The target is a DUF2158 domain-containing protein from Comamonadaceae: MSQQAIIRGEVSFRVGDGMLMPIPDGPVDIELADDSVTLSWMEGHDAGSAAITRDEYERYVREGKIRLG

The starting design is a minibinder of 79 residues: SKFNKEKLENKLEMVRHMYEVLKRKGWSGRFIVIYPKNEEETEYGTVEFDISEYPEMIEAIKKLMKERGPGVFVVFEKN

This is the structural model for those sequences.
């Protein structure tokens, strides 16, 4: 089940000790699984995808960095 | 070494879910597997797999996590 959301700043996933890979601001598709969330961003911003944990996703939503709807 | 089978299984399930999503979207592109080159995790390497090479990528992730530790990440770059 997919859902649309908006990335509204500083959502990133950490690679190693200090490398951060930012997810572009703007529209994103959200696909939820038991322990992970797949984010997919669309054309107009280097289109791509990444997976984050459910805990990370919920934190970003709580902080207002991912807005549902 | 601090190989953790539970961490491997969790990573593989996350990647499997990501793959299912990408296949449903019909996207073409490449997985980028990012792995630590040293124990301090201050240098990283990458290896790329076309989306059609998913089984090869899964085997590479298993090997990399066993040899290099759990700090292996996968992102996808759409063509």
């Amino acid at each position: 089940m997919s859902q649309q959301a908006i990335i509204r700043g500083e959502v990133s996933f950490r690679v190693g000790d200090g490398m951060l890979m930012p997810i572009p601001d703007g529209p994103v598709d959200i696909e939820l699984a038991d322990d992970s969330v797949t984010l997919s961003w669309m054309e107009g911003h280097d289109a791509g995808s990444a997976a984050i944990t459910r805990d990370e996703y919920e934190r970003y939503v709580r902080e207002g960095k991912i807005r549902l709807g | 070494s601090k190989f953790n089978k539970e961490k491997l299984e969790n990573k593989l399930e996350m990647v499997r879910h990501m793959y299912e999503v990408l296949k449903r979207k019909g996207w073409s592109g490449r997985f980028i597997v990012i792995y630590p080159k040293n124990e301090e995790e201050t240098e990283y390497g990458t290896v790329e797999f076309d989306i059609s090479e998913y089984p090869e990528m899964i085997e590479a992730i298993k090997k990399l996590m066993k040899e290099r530790g759990p700090g292996v990440f996968v992102v996808f770059e759409k063509n």

The site of interest on the target is built mostly from strands. It offers nonpolar side chains such as F13, V15 and M42, small residues such as T38, S49 and A51, and the acids D17, D29, E31 and D35. All structures and binding effects described here are computed, and none has been measured.

Each mutant carries one swap in the binder and is compared with the running best. At first that is the starting design, which has no reliably predicted position on the target.

The binder is altered by V75H, in its third strand, and its predicted grip on the target loosens. Histidine is more polar than valine and generally less suited to a strand. Neither version docks convincingly, however, so contacts cannot explain the loss.

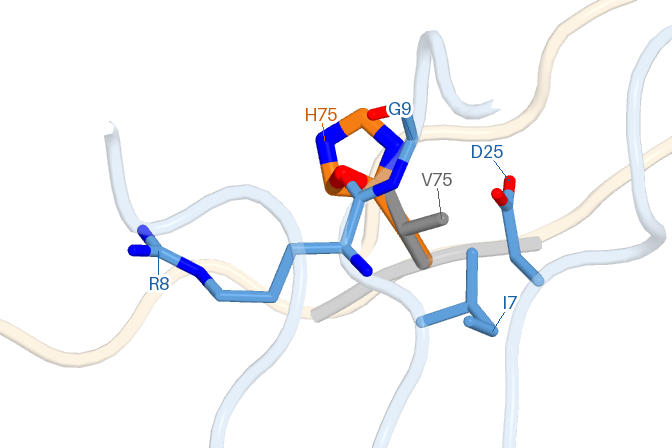
V75H, with the old binder laid onto the new pose, shows the old side chain in gray, the new one in orange and target I7, R8, G9 and D25 in blue. Throughout, dashed lines are the polar contacts of just the one model drawn; some don't hold up in repeat predictions, and the text doesn't count them.

There is reason to expect that F76D, in the same strand, makes binding weaker. The placement stays uncertain, though trading an aromatic ring for a short acid may cost nonpolar packing.

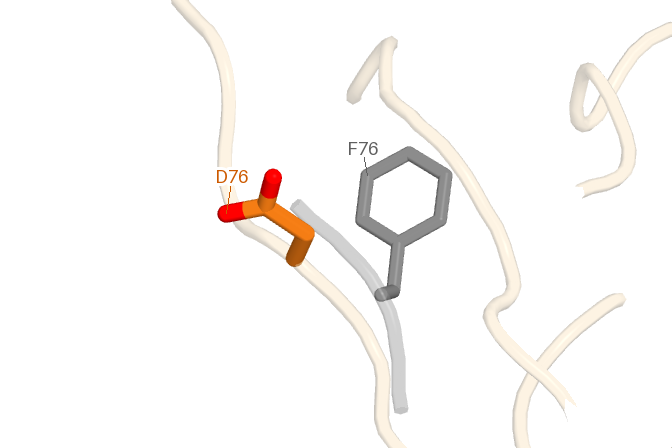
F76D is shown with the old binder laid onto the new pose and no target residue close enough to draw.

M14K, in the binder's first helix, is expected to lower affinity. A flexible nonpolar side chain becomes a charged one, again with no dependable interface to inspect.

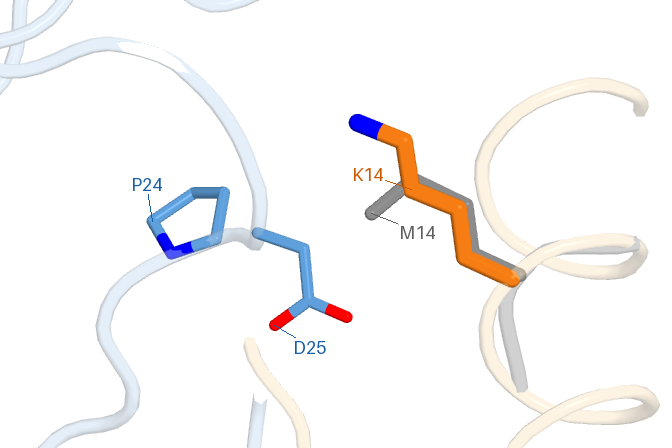
M14K is shown with target P24 and D25, the old binder overlaid on the new pose.

With K25N, farther along that helix, the modelled grip slackens. Asparagine is shorter, uncharged and a poorer helix former, but without a settled pose we cannot tell which difference matters.

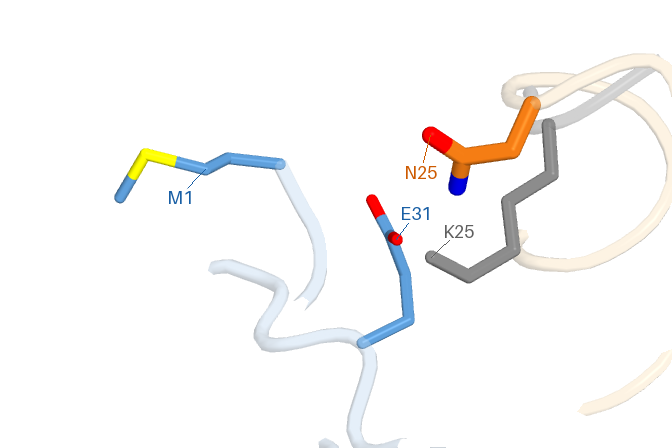
K25N is shown with target M1 and E31, the old binder overlaid on the new pose.

We can expect weaker binding from W27T, in a binder loop. The largest aromatic side chain gives way to a small polar one, and the docking remains unresolved.

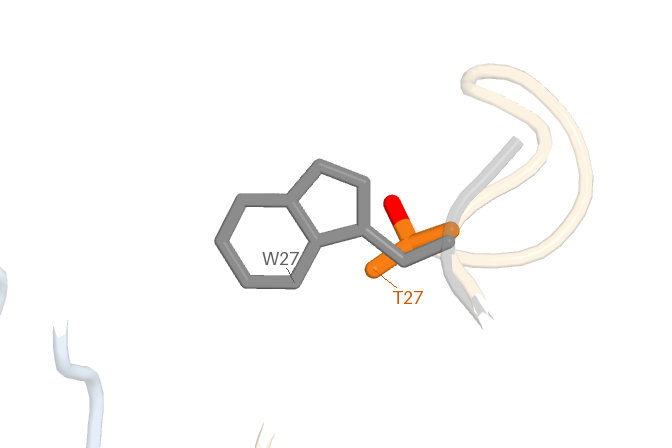
W27T is shown with the old binder laid onto the new pose and no target residue in drawing range.

W27I is predicted to reduce affinity as well. There is still no trustworthy pose, but the result suggests that nonpolar character alone cannot replace tryptophan.

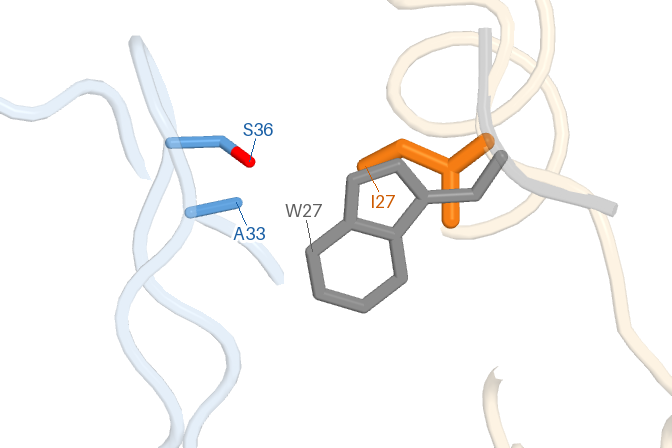
W27I is shown with target A33 and S36, the old binder overlaid on the new pose.

The first helix is altered by M18I, and the computed hold on the target weakens. Isoleucine branches next to the backbone and may fit less easily than methionine, although no reliable contacts confirm this.

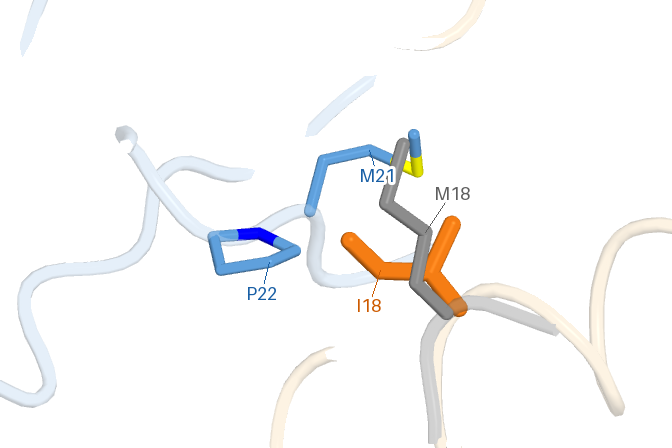
M18I is shown with target M21 and P22, the old binder overlaid on the new pose.

There is reason to expect that W27F weakens binding. Keeping an aromatic ring in the loop is apparently not enough, and the binder's position is still in doubt. The starting design remains the running best.

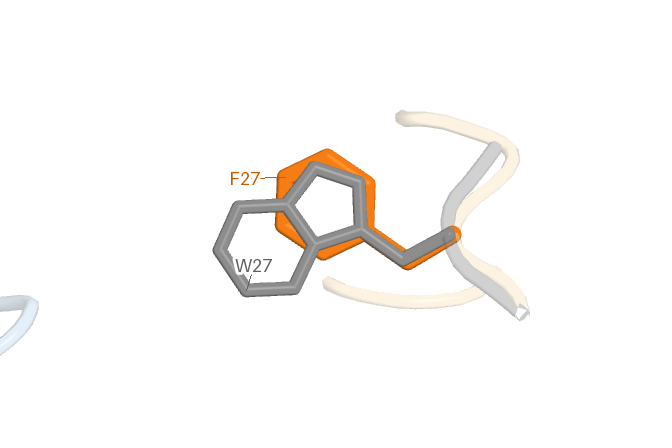
W27F is shown with the old binder laid onto the new pose and no target residue near enough to include.

N10L, in the first helix, is expected to raise affinity. The binder now takes a definite pose, with leucine just brushing target D35 and T53. So light a contact hardly explains the gain; leucine also favors helices more than asparagine does, and may steady this one. N10L is carried forward in the running best.

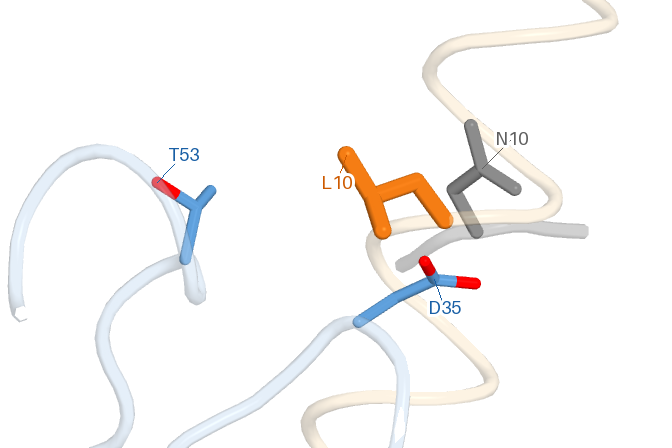
N10L is shown with target D35 and T53.

The third strand is altered by K78N, and the predicted grip loosens. Lysine lies against target M42 and A47 and makes a backbone-to-backbone hydrogen bond with A47, whereas the mutant has no settled pose. Asparagine has the same backbone groups, so the likely loss is the packing of lysine's long carbon chain.

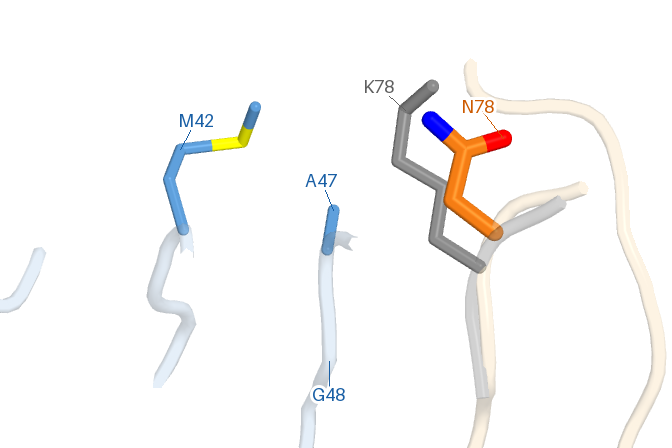
K78N is shown with target M42, A47 and G48.

We can expect V21I, in the first helix, to make binding far weaker. Valine rests against target E31 and T38, and with isoleucine the docking becomes unreliable. That one added carbon costs so much suggests a snug space.

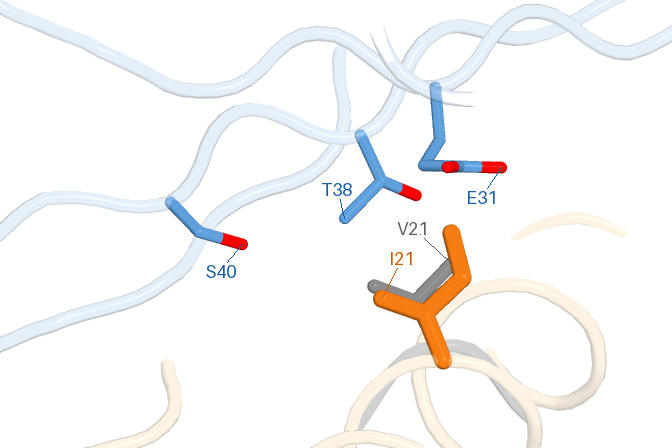
V21I is shown with target E31, T38 and S40.

L22A, next along the helix, is expected to lower affinity sharply. Leucine only grazes target S49, yet with alanine the binder can no longer be placed with confidence. Perhaps leucine supports the binder's own fold, since its target contact is too slight to explain the drop.

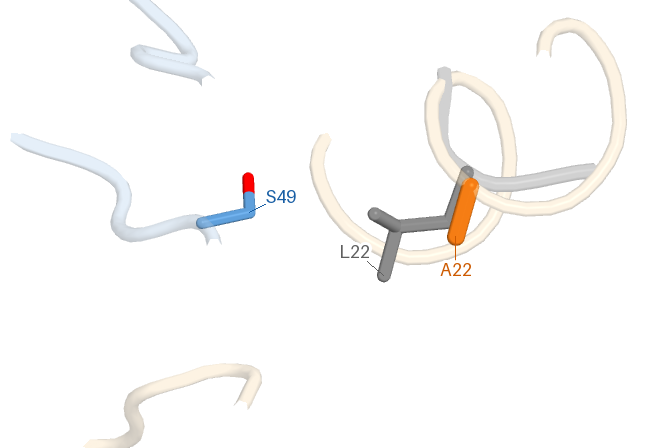
L22A is shown with target S49, the mutant laid onto the earlier design's pose.

With E13R, also in the first helix, the modelled grip tightens. Glutamate has no lasting contact with the target, while arginine forms a salt bridge with target D35. The gain plausibly comes from facing an acid with a long, positively charged side chain. The running best becomes N10L+E13R.

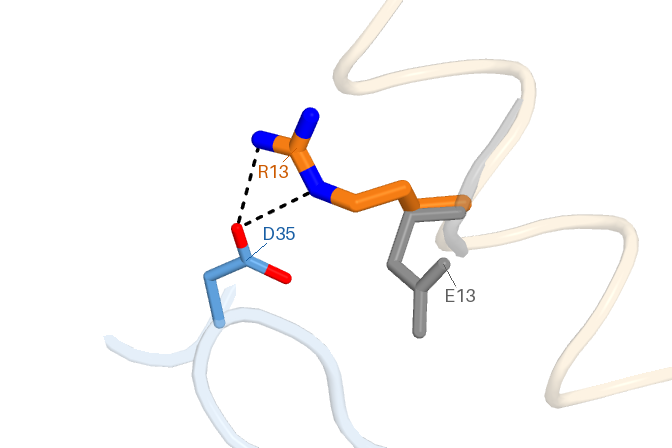
E13R is shown with target D35.

There is reason to expect that E41N, in a binder loop, leaves binding about the same. Glutamate sits near the like charge of target D17, whereas asparagine hydrogen bonds to it. Elsewhere, binder G71 gains a backbone hydrogen bond with target G16 and binder F73 meets target A50, but binder Y44 loses its packing against G16. These changes may offset one another, and the swap is not kept.

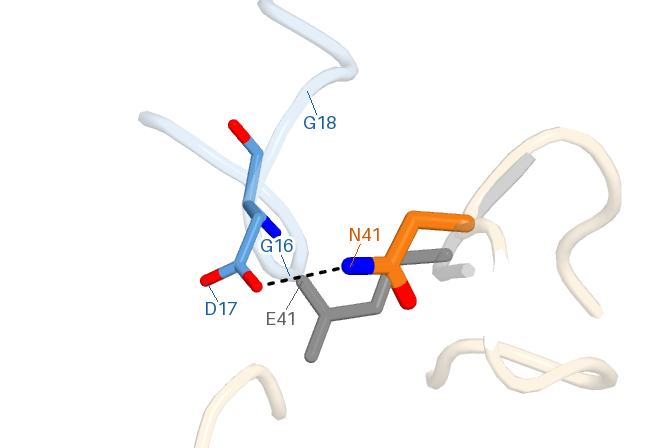
E41N is shown with target G16, D17 and G18.

W27Q is expected to lower affinity. Tryptophan lies against target M42 and G48, but glutamine finds no steady partner, and binder K25 also stops packing against target S40. The broad ring seems to hold this loop and the adjoining helix end against the target.

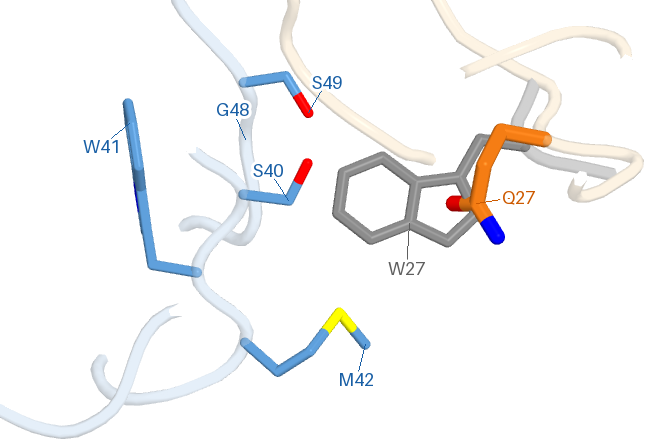
W27Q is shown with target S40, W41, M42, G48 and S49.

The binder is altered by L10K, and its predicted hold weakens. Both side chains pack against target D35, and lysine forms no salt bridge despite its opposite charge. Since leucine outranks both asparagine and lysine, this helix position appears to prefer a nonpolar residue.

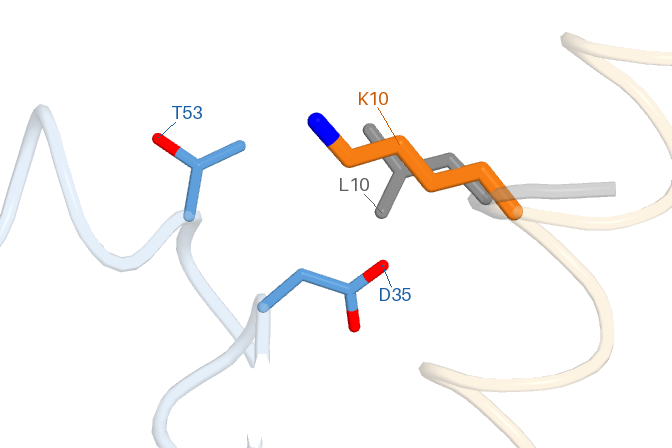
L10K is shown with target D35 and T53.

We can expect stronger binding from F73A, in the third strand. Phenylalanine contacts target F13 and R14, while alanine contacts F13 and V15. Binder E41 gains a hydrogen bond to the backbone of target D17, and binder G71 gains one with target G16, although binder Y44 leaves G16. The smaller side chain may let the backbones settle together. The G71 bond alone is a doubtful explanation, because it also appears with E41N. F73A joins the running best.

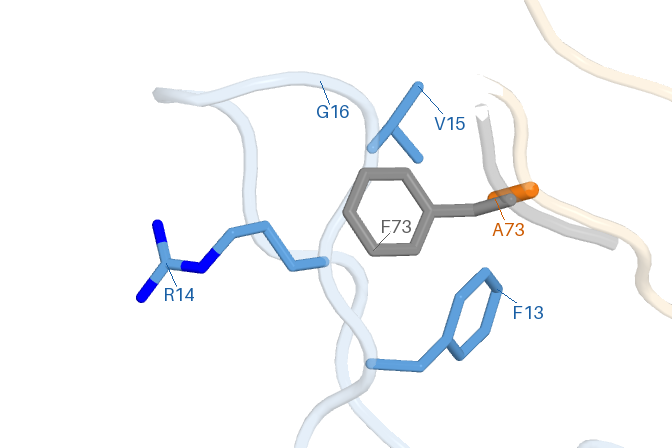
F73A is shown with target F13, R14, V15 and G16.

M14V, in the first helix, is expected to lower affinity greatly. Methionine reaches target S36, A51, I52 and T53, but valine keeps only S36 and A51. Binder M18 loses target T38, while binder H17 gains packing against target S36 and V37 and a hydrogen bond to S36. Those additions apparently cannot make up for methionine's reach.

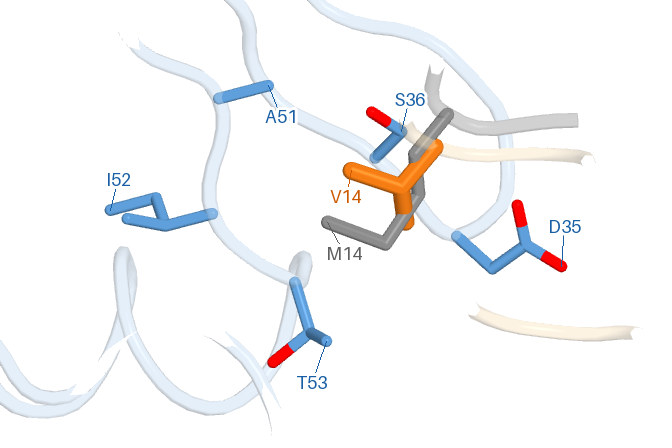
M14V is shown with target D35, S36, A51, I52 and T53.

With W27F, now made in N10L+E13R+F73A, the computed grip loosens. Tryptophan covers target S40, M42 and G48, whereas phenylalanine touches only M42. A need for the full double ring would fit the losses with threonine, isoleucine and glutamine too.

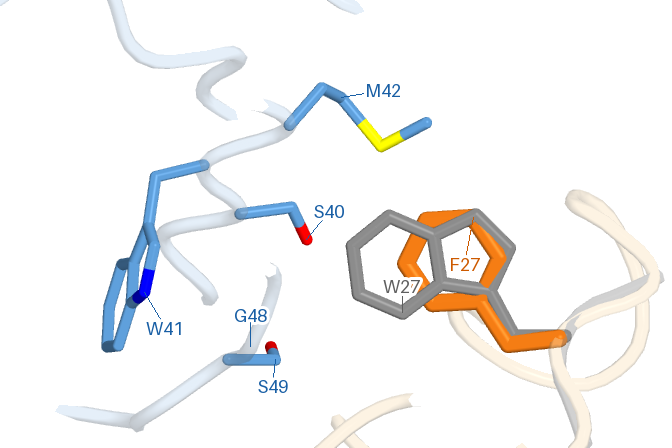
W27F is shown with target S40, W41, M42, G48 and S49.

The best design of the series is N10L+E13R+F73A, which has a confidently modelled interface and is predicted to bind far better than the start: SKFNKEKLELKLRMVRHMYEVLKRKGWSGRFIVIYPKNEEETEYGTVEFDISEYPEMIEAIKKLMKERGPGVAVVFEKN

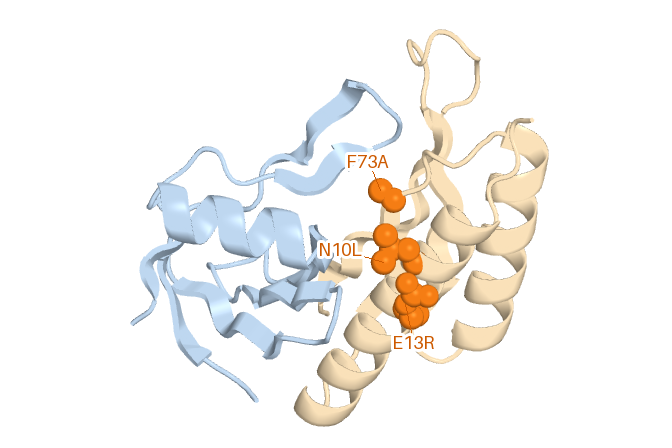
The whole final complex is shown with the target in pale blue, the binder in pale orange and the side chains changed by N10L+E13R+F73A as orange spheres.

Against this target, the predictions favor a binder helix that combines nonpolar packing with well-placed positive charge. Binder R13, R24 and K25 form salt bridges with target D35, E31 and D29, respectively. Along the same helix, the preferred residues are leucine at 10 and 22, long, flexible methionine at 14 and 18, and compact valine at 21. The loop that follows does best with tryptophan at 27, spread across target S40, M42 and G48.

The binder's third strand carries much of the remaining interface. Here the predictions favor a small side chain at 73 and valine at 75, both against target F13, and they favor keeping F76 and K78, whose backbones pair with target S49 and A47. They argue most strongly against shortening binder residues 14 and 22 or enlarging 21. They also discourage shrinking 27, putting polar side chains at 75 and 76, and placing lysine at 10 or 14, however acidic the site may look.